The starting design is a 63-residue minibinder with three helices, set against a response regulator receiver domain protein from Bacteriovoracales. Every structure here is computed rather than measured, and so is every gain or loss in binding, which comes from how a structure prediction model rates each variant's interface.

The target: MSENKRPNILVIDDSSDMLDLMNHYLTKGEIGEYQLFSNEYHALNYLVKEKVDLVIIDVFLDSITGFQVGKILRNLLQVNVPIIYISSHNNCLKEFYQQDQRNSYFMNKPFDQNTFLGVVKNMMDPKAA

The starting binder: MTNKELIEYYKEEMKKAGVPEEDFDQIFWETGADFDDEFGENFEEDFEKKFKERLKKYLEKKQ

A model of the two together, with the target as the first chain:
């Protein structure tokens, strides 16, 4: 039954402290299941094999940027689920507005639990689609 | 061609070229990161051209 389906949320951030924080916030929000990746290539390989309902991506990653991951998702993989980009650098907001913004949102660090969960829940709300 | 089939095809090409497996993701996903066109009828030709260029540069560096 569709009502028994738990959302599967994928998070990409090469900072273990940020992954721990977001894991804590997501657990407190009781939203669904979480897949946490510190390596963007491992995350992309997972996305080829598994369905996710939301992707949260830090803009600054080790090999390619979070915006480049988003481009791969939309253009190469045809994955159209919601994307939340996170960054501590305000210059990235200008770059976000230059991207394909379909079903996407940008969130500055730092953020608290209520702000984070509010954005996550809003992006996954069927009425927002 | 599914995403799984696409990836397996290019991994086999890299294996034939002697690329070690730890470098497969870098070559493949960086090619995808440079691809600006939306998915269309020229996708396979354009992606393969970009892939071959990146693979060639990779192999030249290994020499």
């Amino acid at each position: 039954m569709s009502e028994n389906k738990r959302p599967n949320i994928l998070v990409i951030d090469d900072s273990s402290d940020m992954l721990d924080l977001m894991n804590h916030y997501l657990t407190k929000g009781e939203i669904g299941e979480y897949q946490l990746f510190s390596n963007e290539y491992h995350a992309l390989n997972y996305l080829v094999k598994e369905k996710v309902d939301l992707v949260i991506i830090d803009v600054f990653l080790d090999s390619i940027t979070g915006f480049q991951v988003g481009k791969i998702l939309r253009n190469l993989l045809q994955v159209n689920v919601p994307i939340i980009y996170i960054s501590s650098h305000n210059n990235c907001l200008k770059e976000f507005y230059q991207q394909d913004q379909r079903n996407s949102y940008f969130m500055n660090k730092p953020f608290d639990q209520n702000t984070f969960l509010g954005v996550v829940k809003n992006m996954m709300d069927p009425k927002a689609a | 061609m599914t995403n799984k089939e696409l990836i397996e095809y290019y991994k086999e090409e890299m294996k034939k070229a002697g690329v070690p497996e730890e470098d497969f993701d870098q070559i493949f996903w960086e090619t995808g990161a440079d691809f600006d066109d939306e998915f269309g009828e020229n996708f396979e030709e354009d992606f393969e051209k970009k892939f071959k260029e990146r693979l060639k540069k990779y192999l030249e560096k290994k020499q």

The binder's second helix lies across a largely helical face of the target. From it, W29 reaches into a patch formed by target residues Y41, L44, N45, V48, I72, L76 and L77, and hydrogen bonds to N45. Nearby, the binder's D25 also bonds to N45 and rests against Y41, while A33 sits on the target's Q68 and I72. The binder's F28, joined by F43 and F47 from the third helix, gathers around target L76. From the first helix, N3 bonds to the backbone of target L77 and I7 leans on target V48, and in a loop, D36 forms a salt bridge with target K71.

Each mutant is compared with the parent sequence, meaning the best design so far. All changes are to the binder.

D25E+E38P is predicted to impair binding. The longer glutamate at 25 keeps the aspartate's contacts with target Y41 and N45. In the loop, proline removes a negative charge that sat near the target's D100, and it settles against target N75. That looks reasonable, but W29 stops packing against target N45 and F39 leaves target Q78. A stiffer loop or the extra length at 25 may have nudged the binder, though the two effects cannot be separated.

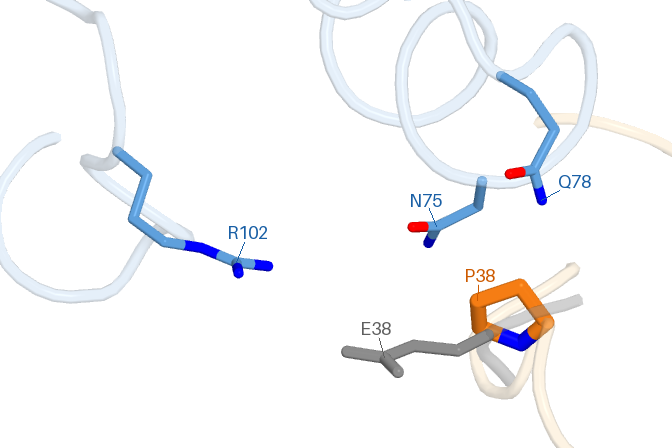
E38P beside target N75, Q78 and R102, with the old side chain in gray, the new one in orange and target residues in blue. In every panel, a dashed line is a polar contact in that particular model; the discussion ignores those that don't recur across predictions.

With D25A+E30F+F35G, the modelled interface deteriorates sharply, and the binder can no longer be placed with confidence. Alanine cannot make the hydrogen bond from position 25 to target N45. E30 only grazed target Y41 and I64, and the loop residue F35 only grazed K71 and N75, but trading a large ring for glycine may loosen the binder's own structure.

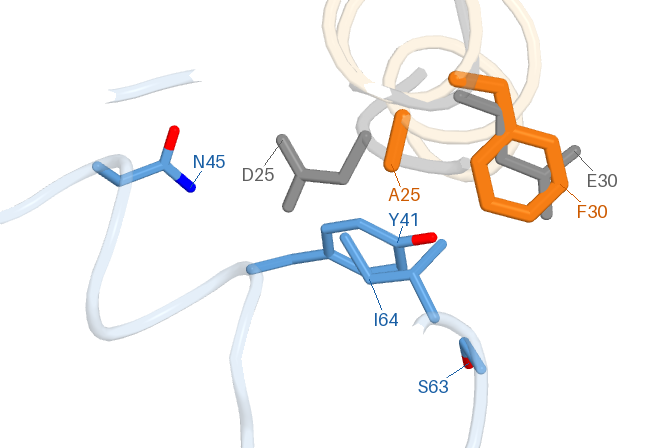
E30F and D25A, shown with target Y41, N45, S63 and I64.

K4H+L6D+D25R is computed to be strongly unfavorable, and it too leaves the binder's position uncertain. K4 was at the fringe of target V48 and K49, and L6 at the fringe of L76. Aspartate at 6 would put a charge near that greasy leucine, while arginine at 25 swaps a short acidic partner for target N45 for a long basic one. Either could plausibly do the damage.

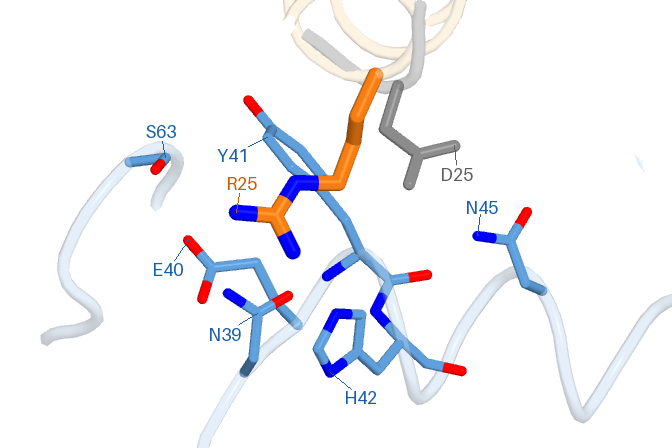
D25R, overlaid on the parent's pose, among target N39, E40, Y41, H42, N45 and S63.

I7L+Q26E is predicted to improve binding. Leucine rests on target V48 just as isoleucine did, and position 26, in the second helix, still only brushes target Y41, so the contacts at these positions do not explain the gain. Leucine generally suits a helix better than isoleucine, which may contribute. Both changes are carried forward. In this new parent sequence, L6 lies against target L76, E30 hydrogen bonds to Y41 and A33 also reaches I64, while D36 no longer pairs with K71.

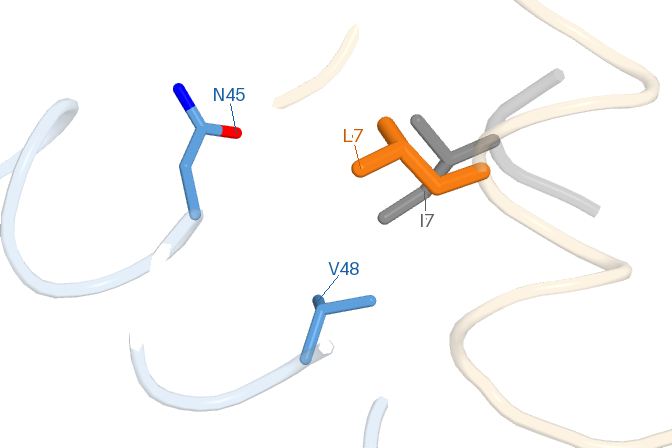
I7L next to target N45 and V48.

The modelled interface deteriorates with N3F+L6V+F43Y. Phenylalanine at 3 spreads over target V48, L76 and L77, but gives up the asparagine's hydrogen bond to the L77 backbone. The shorter valine at 6 and the more polar tyrosine at 43 both lose hold of target L76. The binder's F28 comes off L76 too, W29 off L77 and A33 off I72. One new hydrophobic contact patch apparently cannot make up for this wider loosening.

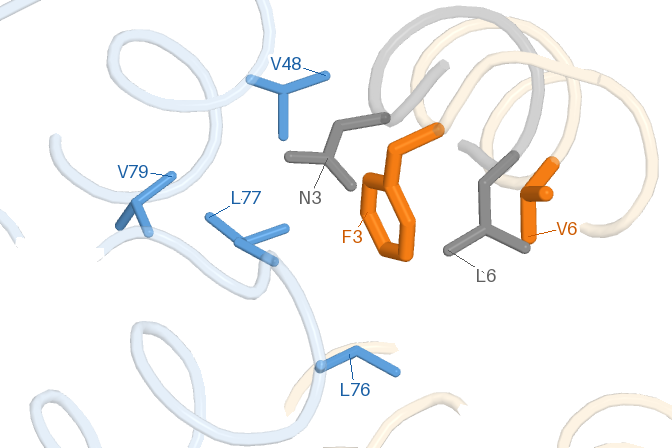
N3F and L6V with target V48, L76, L77 and V79.

D25W+F43V is predicted to be very harmful. Tryptophan covers target Y41 and N45 but makes no hydrogen bond to the latter, and valine at 43 falls short of target L76. The binder's F28 also loses L76, and W29 no longer packs against N45. Both the polar contact and the hydrophobic cluster suffer, so neither change can be blamed alone.

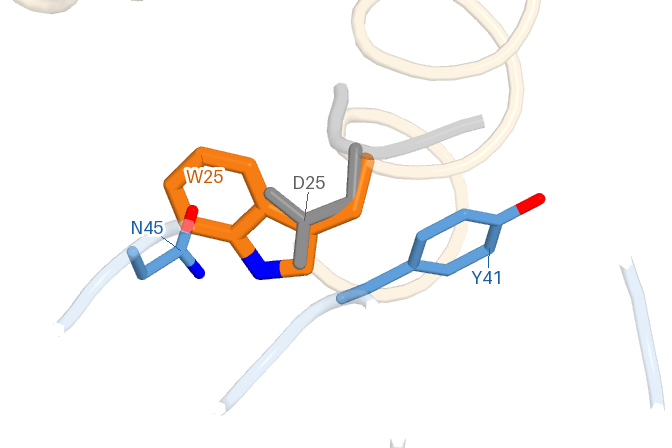
D25W alongside target Y41 and N45.

E26W+F35L+F47Y is predicted to be harmless, but no better than the parent sequence. Tryptophan at 26 now lies against target Y41, leucine at 35 reaches N75 and L76, and tyrosine at 47 keeps the contact with L76. Elsewhere, the binder's W29, E30 and F43 pick up target L76, I64 and Q78 respectively, while A33 lets go of I64. Touching more of the target does not by itself improve the prediction, and these changes are not kept.

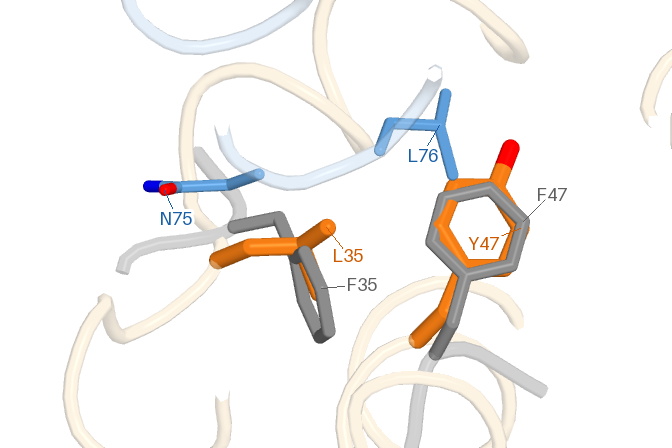
F35L and F47Y near target N75 and L76.

For L7F+E30Q, predicted binding is essentially unchanged. The ring at 7 stays on target V48 and extends to N45, where W29 loses its packing. Glutamine at 30 keeps the hydrogen bond to target Y41 and adds one to the backbone of S63, and the binder's E26 moves against Y41. It seems that position 7 has room for a larger hydrophobic residue and that position 30 does not need its negative charge. The parent sequence stays as it is.

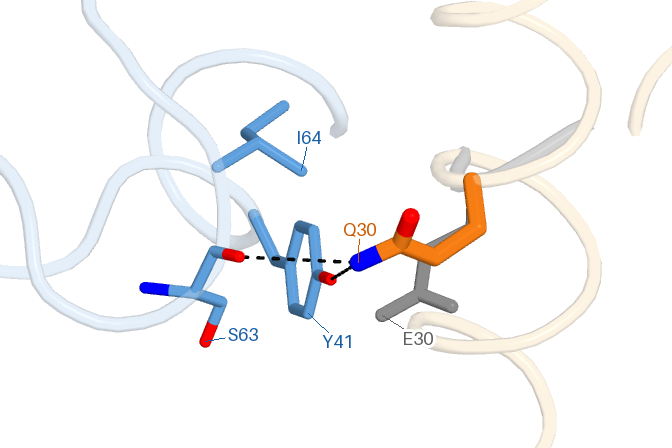
E30Q with target Y41, S63 and I64.

N3R+F35R is computed to be highly unfavorable. The binder shifts to a different pose, in which neither arginine holds a steady contact, and the bond from position 3 to the target's L77 backbone is gone. Arginine may be too long to stand in for that asparagine. At 35, it would also put a positive charge near target K71, where a hydrophobic ring used to be.

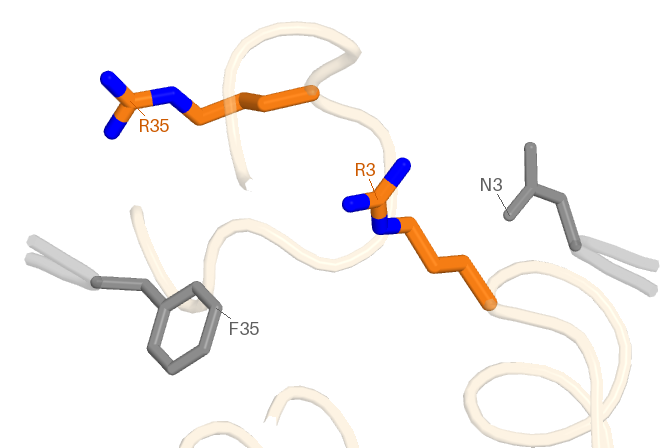
N3R and F35R, with the parent binder overlaid on the mutant's pose and no target residue near enough to draw.

W29S+E30Y is predicted to impair binding severely. The binder again sits differently, and neither new residue stays in touch with the target. Serine has nothing like the surface that tryptophan spread across target Y41, L44, N45, V48, I72 and L77, which makes it the likelier cause. However, the hydrogen bond from position 30 to Y41 disappears as well.

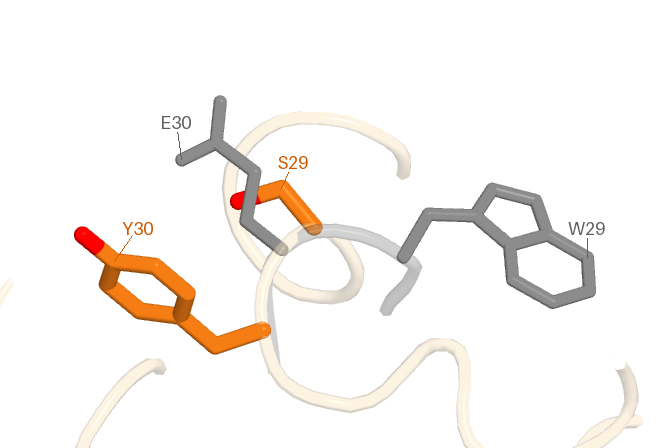
W29S and E30Y, shown by placing the parent binder on the mutant's pose, with no target residue within drawing range.

D37K+F47V comes out about neutral in the prediction and is not carried forward. Loop position 37 only skims target N75 with either charge, and valine at 47 still reaches target L76. The binder's E38 gains a salt bridge to target R102 but also comes near the like-charged D100, and A33 loses I64. Position 47 apparently can do its job without an aromatic ring.

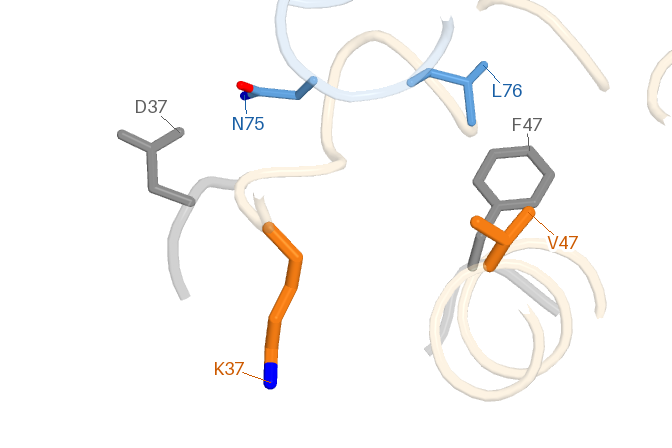
F47V and D37K beside target N75 and L76.

With L6F+L7Q+W29I, the modelled interface deteriorates badly, leaving no reliable placement for the binder. Isoleucine is hydrophobic, but it is much smaller than tryptophan and cannot hydrogen bond to target N45. Meanwhile, glutamine puts a polar group where L7 met target V48, and phenylalanine adds bulk where L6 met L76. The loss of W29 is a natural suspect, though it is not tested alone.

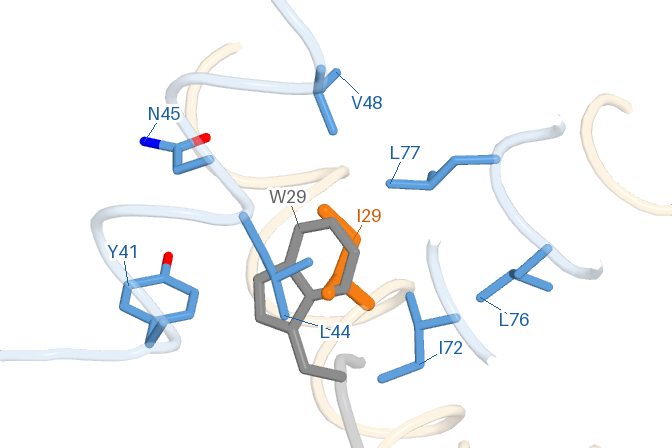
W29I amid target Y41, L44, N45, V48, I72, L76 and L77.

D25S+A33S+D36E is predicted to be very harmful. The contacts give little hint of why. Serine at 25 keeps both target Y41 and the bond to N45, serine at 33 keeps Q68 and I72 while losing I64, and glutamate at 36 gains a salt bridge to K71. The binder's W29 trades packing on target N45 for L76. One possibility is that the serines, which favor helices less than alanine does, weaken the main binding helix.

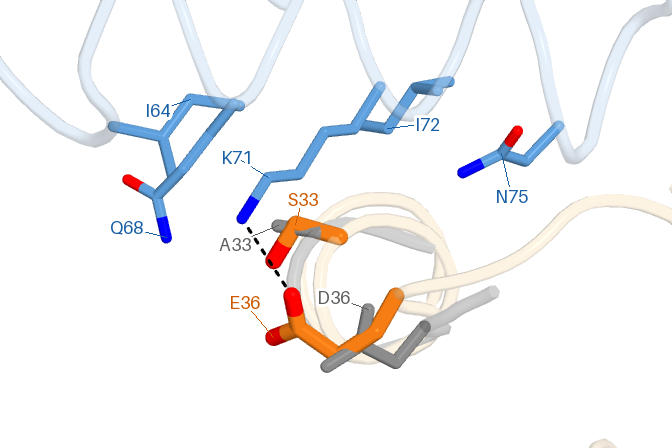
A33S and D36E with target I64, Q68, K71, I72 and N75.

N3K+F43R+F47Y is computed to be strongly unfavorable, and no dependable pose emerges. F47Y was tolerated in an earlier mutant, so suspicion falls on the new positive charges. Lysine replaces the asparagine that bonded to the target's L77 backbone, and arginine replaces a ring in the hydrophobic cluster around target L76.

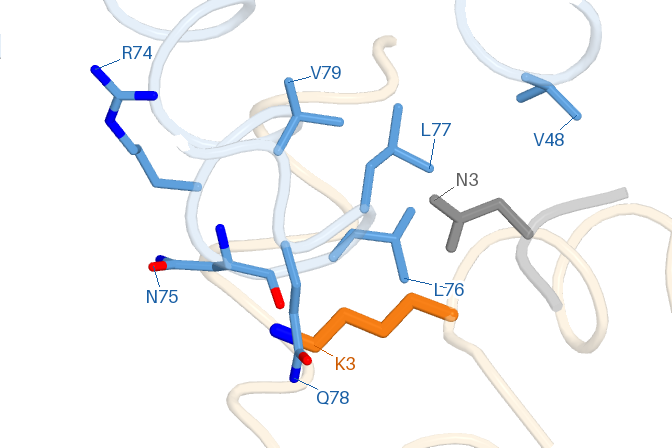
N3K, overlaid on the parent's pose, near target V48, N75, L76, L77 and Q78.

F35D+F47V is predicted to impair binding greatly, again with no convincing placement. Valine at 47 kept its contact with target L76 when paired with D37K, which points toward F35D. Although F35 hardly meets target K71 and N75, mutants with glycine, arginine or aspartate here all fare poorly, whereas leucine is tolerated. A hydrophobic residue at 35 may therefore be supporting the binder's own loop.

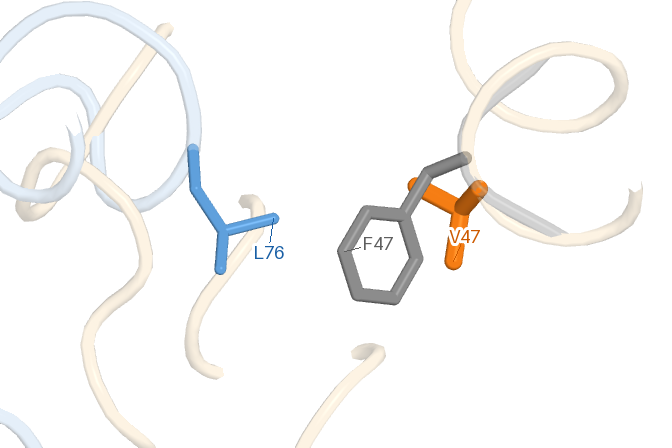
F47V, overlaid on the parent's pose, next to target L76.

K4E+E30K+F39Q is predicted to be helpful. K4 only brushed target V48, but the glutamate lies against both V48 and K49, and a negative charge should suit that neighboring lysine better than a positive one. Lysine at 30 gives up the hydrogen bond to target Y41 and rests on I64, which A33 leaves. Loop position 39 has no lasting target contact before or after, so glutamine may simply be a better fit for that loop. No single change can take the credit, and all three are kept.

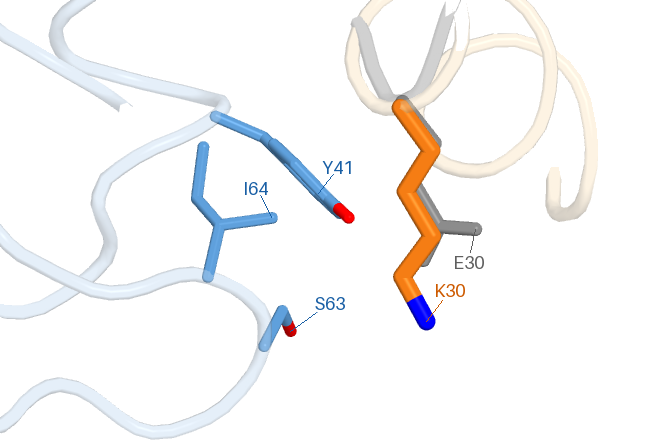
E30K with target Y41, S63 and I64.

That mutant is the best design overall, differing from the start by K4E+I7L+Q26E+E30K+F39Q. Its modelled interface is confident, and its predicted binding is far better than the starting design's. In this model, E26 hydrogen bonds to target Y41, while target K71 forms a salt bridge with D36 and a hydrogen bond with the backbone of A33.

The final binder: MTNEELLEYYKEEMKKAGVPEEDFDEIFWKTGADFDDEQGENFEEDFEKKFKERLKKYLEKKQ

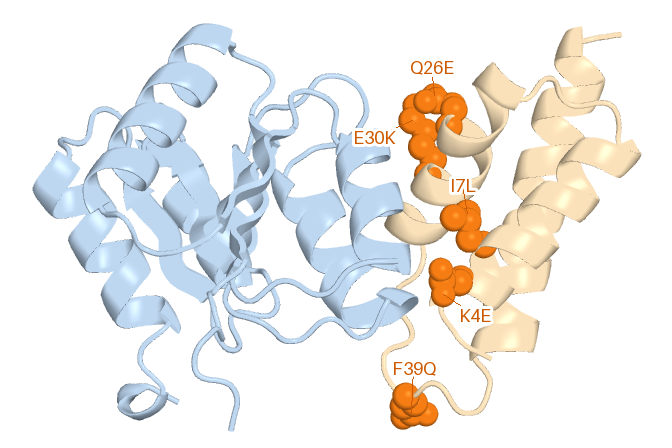
The final complex, with the target in pale blue, the binder in pale orange and the side chains that differ from the start as orange spheres.

What the predictions favor against this target is a hydrophobic center with well-placed polar contacts around it, bearing in mind that every mutant combined several changes. On the binder, they favor tryptophan at 29, filling the patch between target Y41, V48, I72 and L77 and bonding to N45. Target L76 is best surrounded by L6, F28, F43 and a hydrophobic residue at 47, where tyrosine or valine can also serve. Target V48 suits leucine or phenylalanine at 7. The preferred polar partners are aspartate at 25 for target N45 and asparagine at 3 for the L77 backbone, with a small alanine at 33 against Q68 and I72.

The edges allow more freedom, and the best predicted combination has glutamate at 4 near target K49, glutamate at 26 near Y41 and lysine at 30 on I64. The predictions argue against shrinking W29, replacing N3, D25 or F43, bringing charges into the cluster around target L76, and making position 35 charged or glycine. They also give no reliable reward for extra contacts at the rim, especially when the central ones loosen.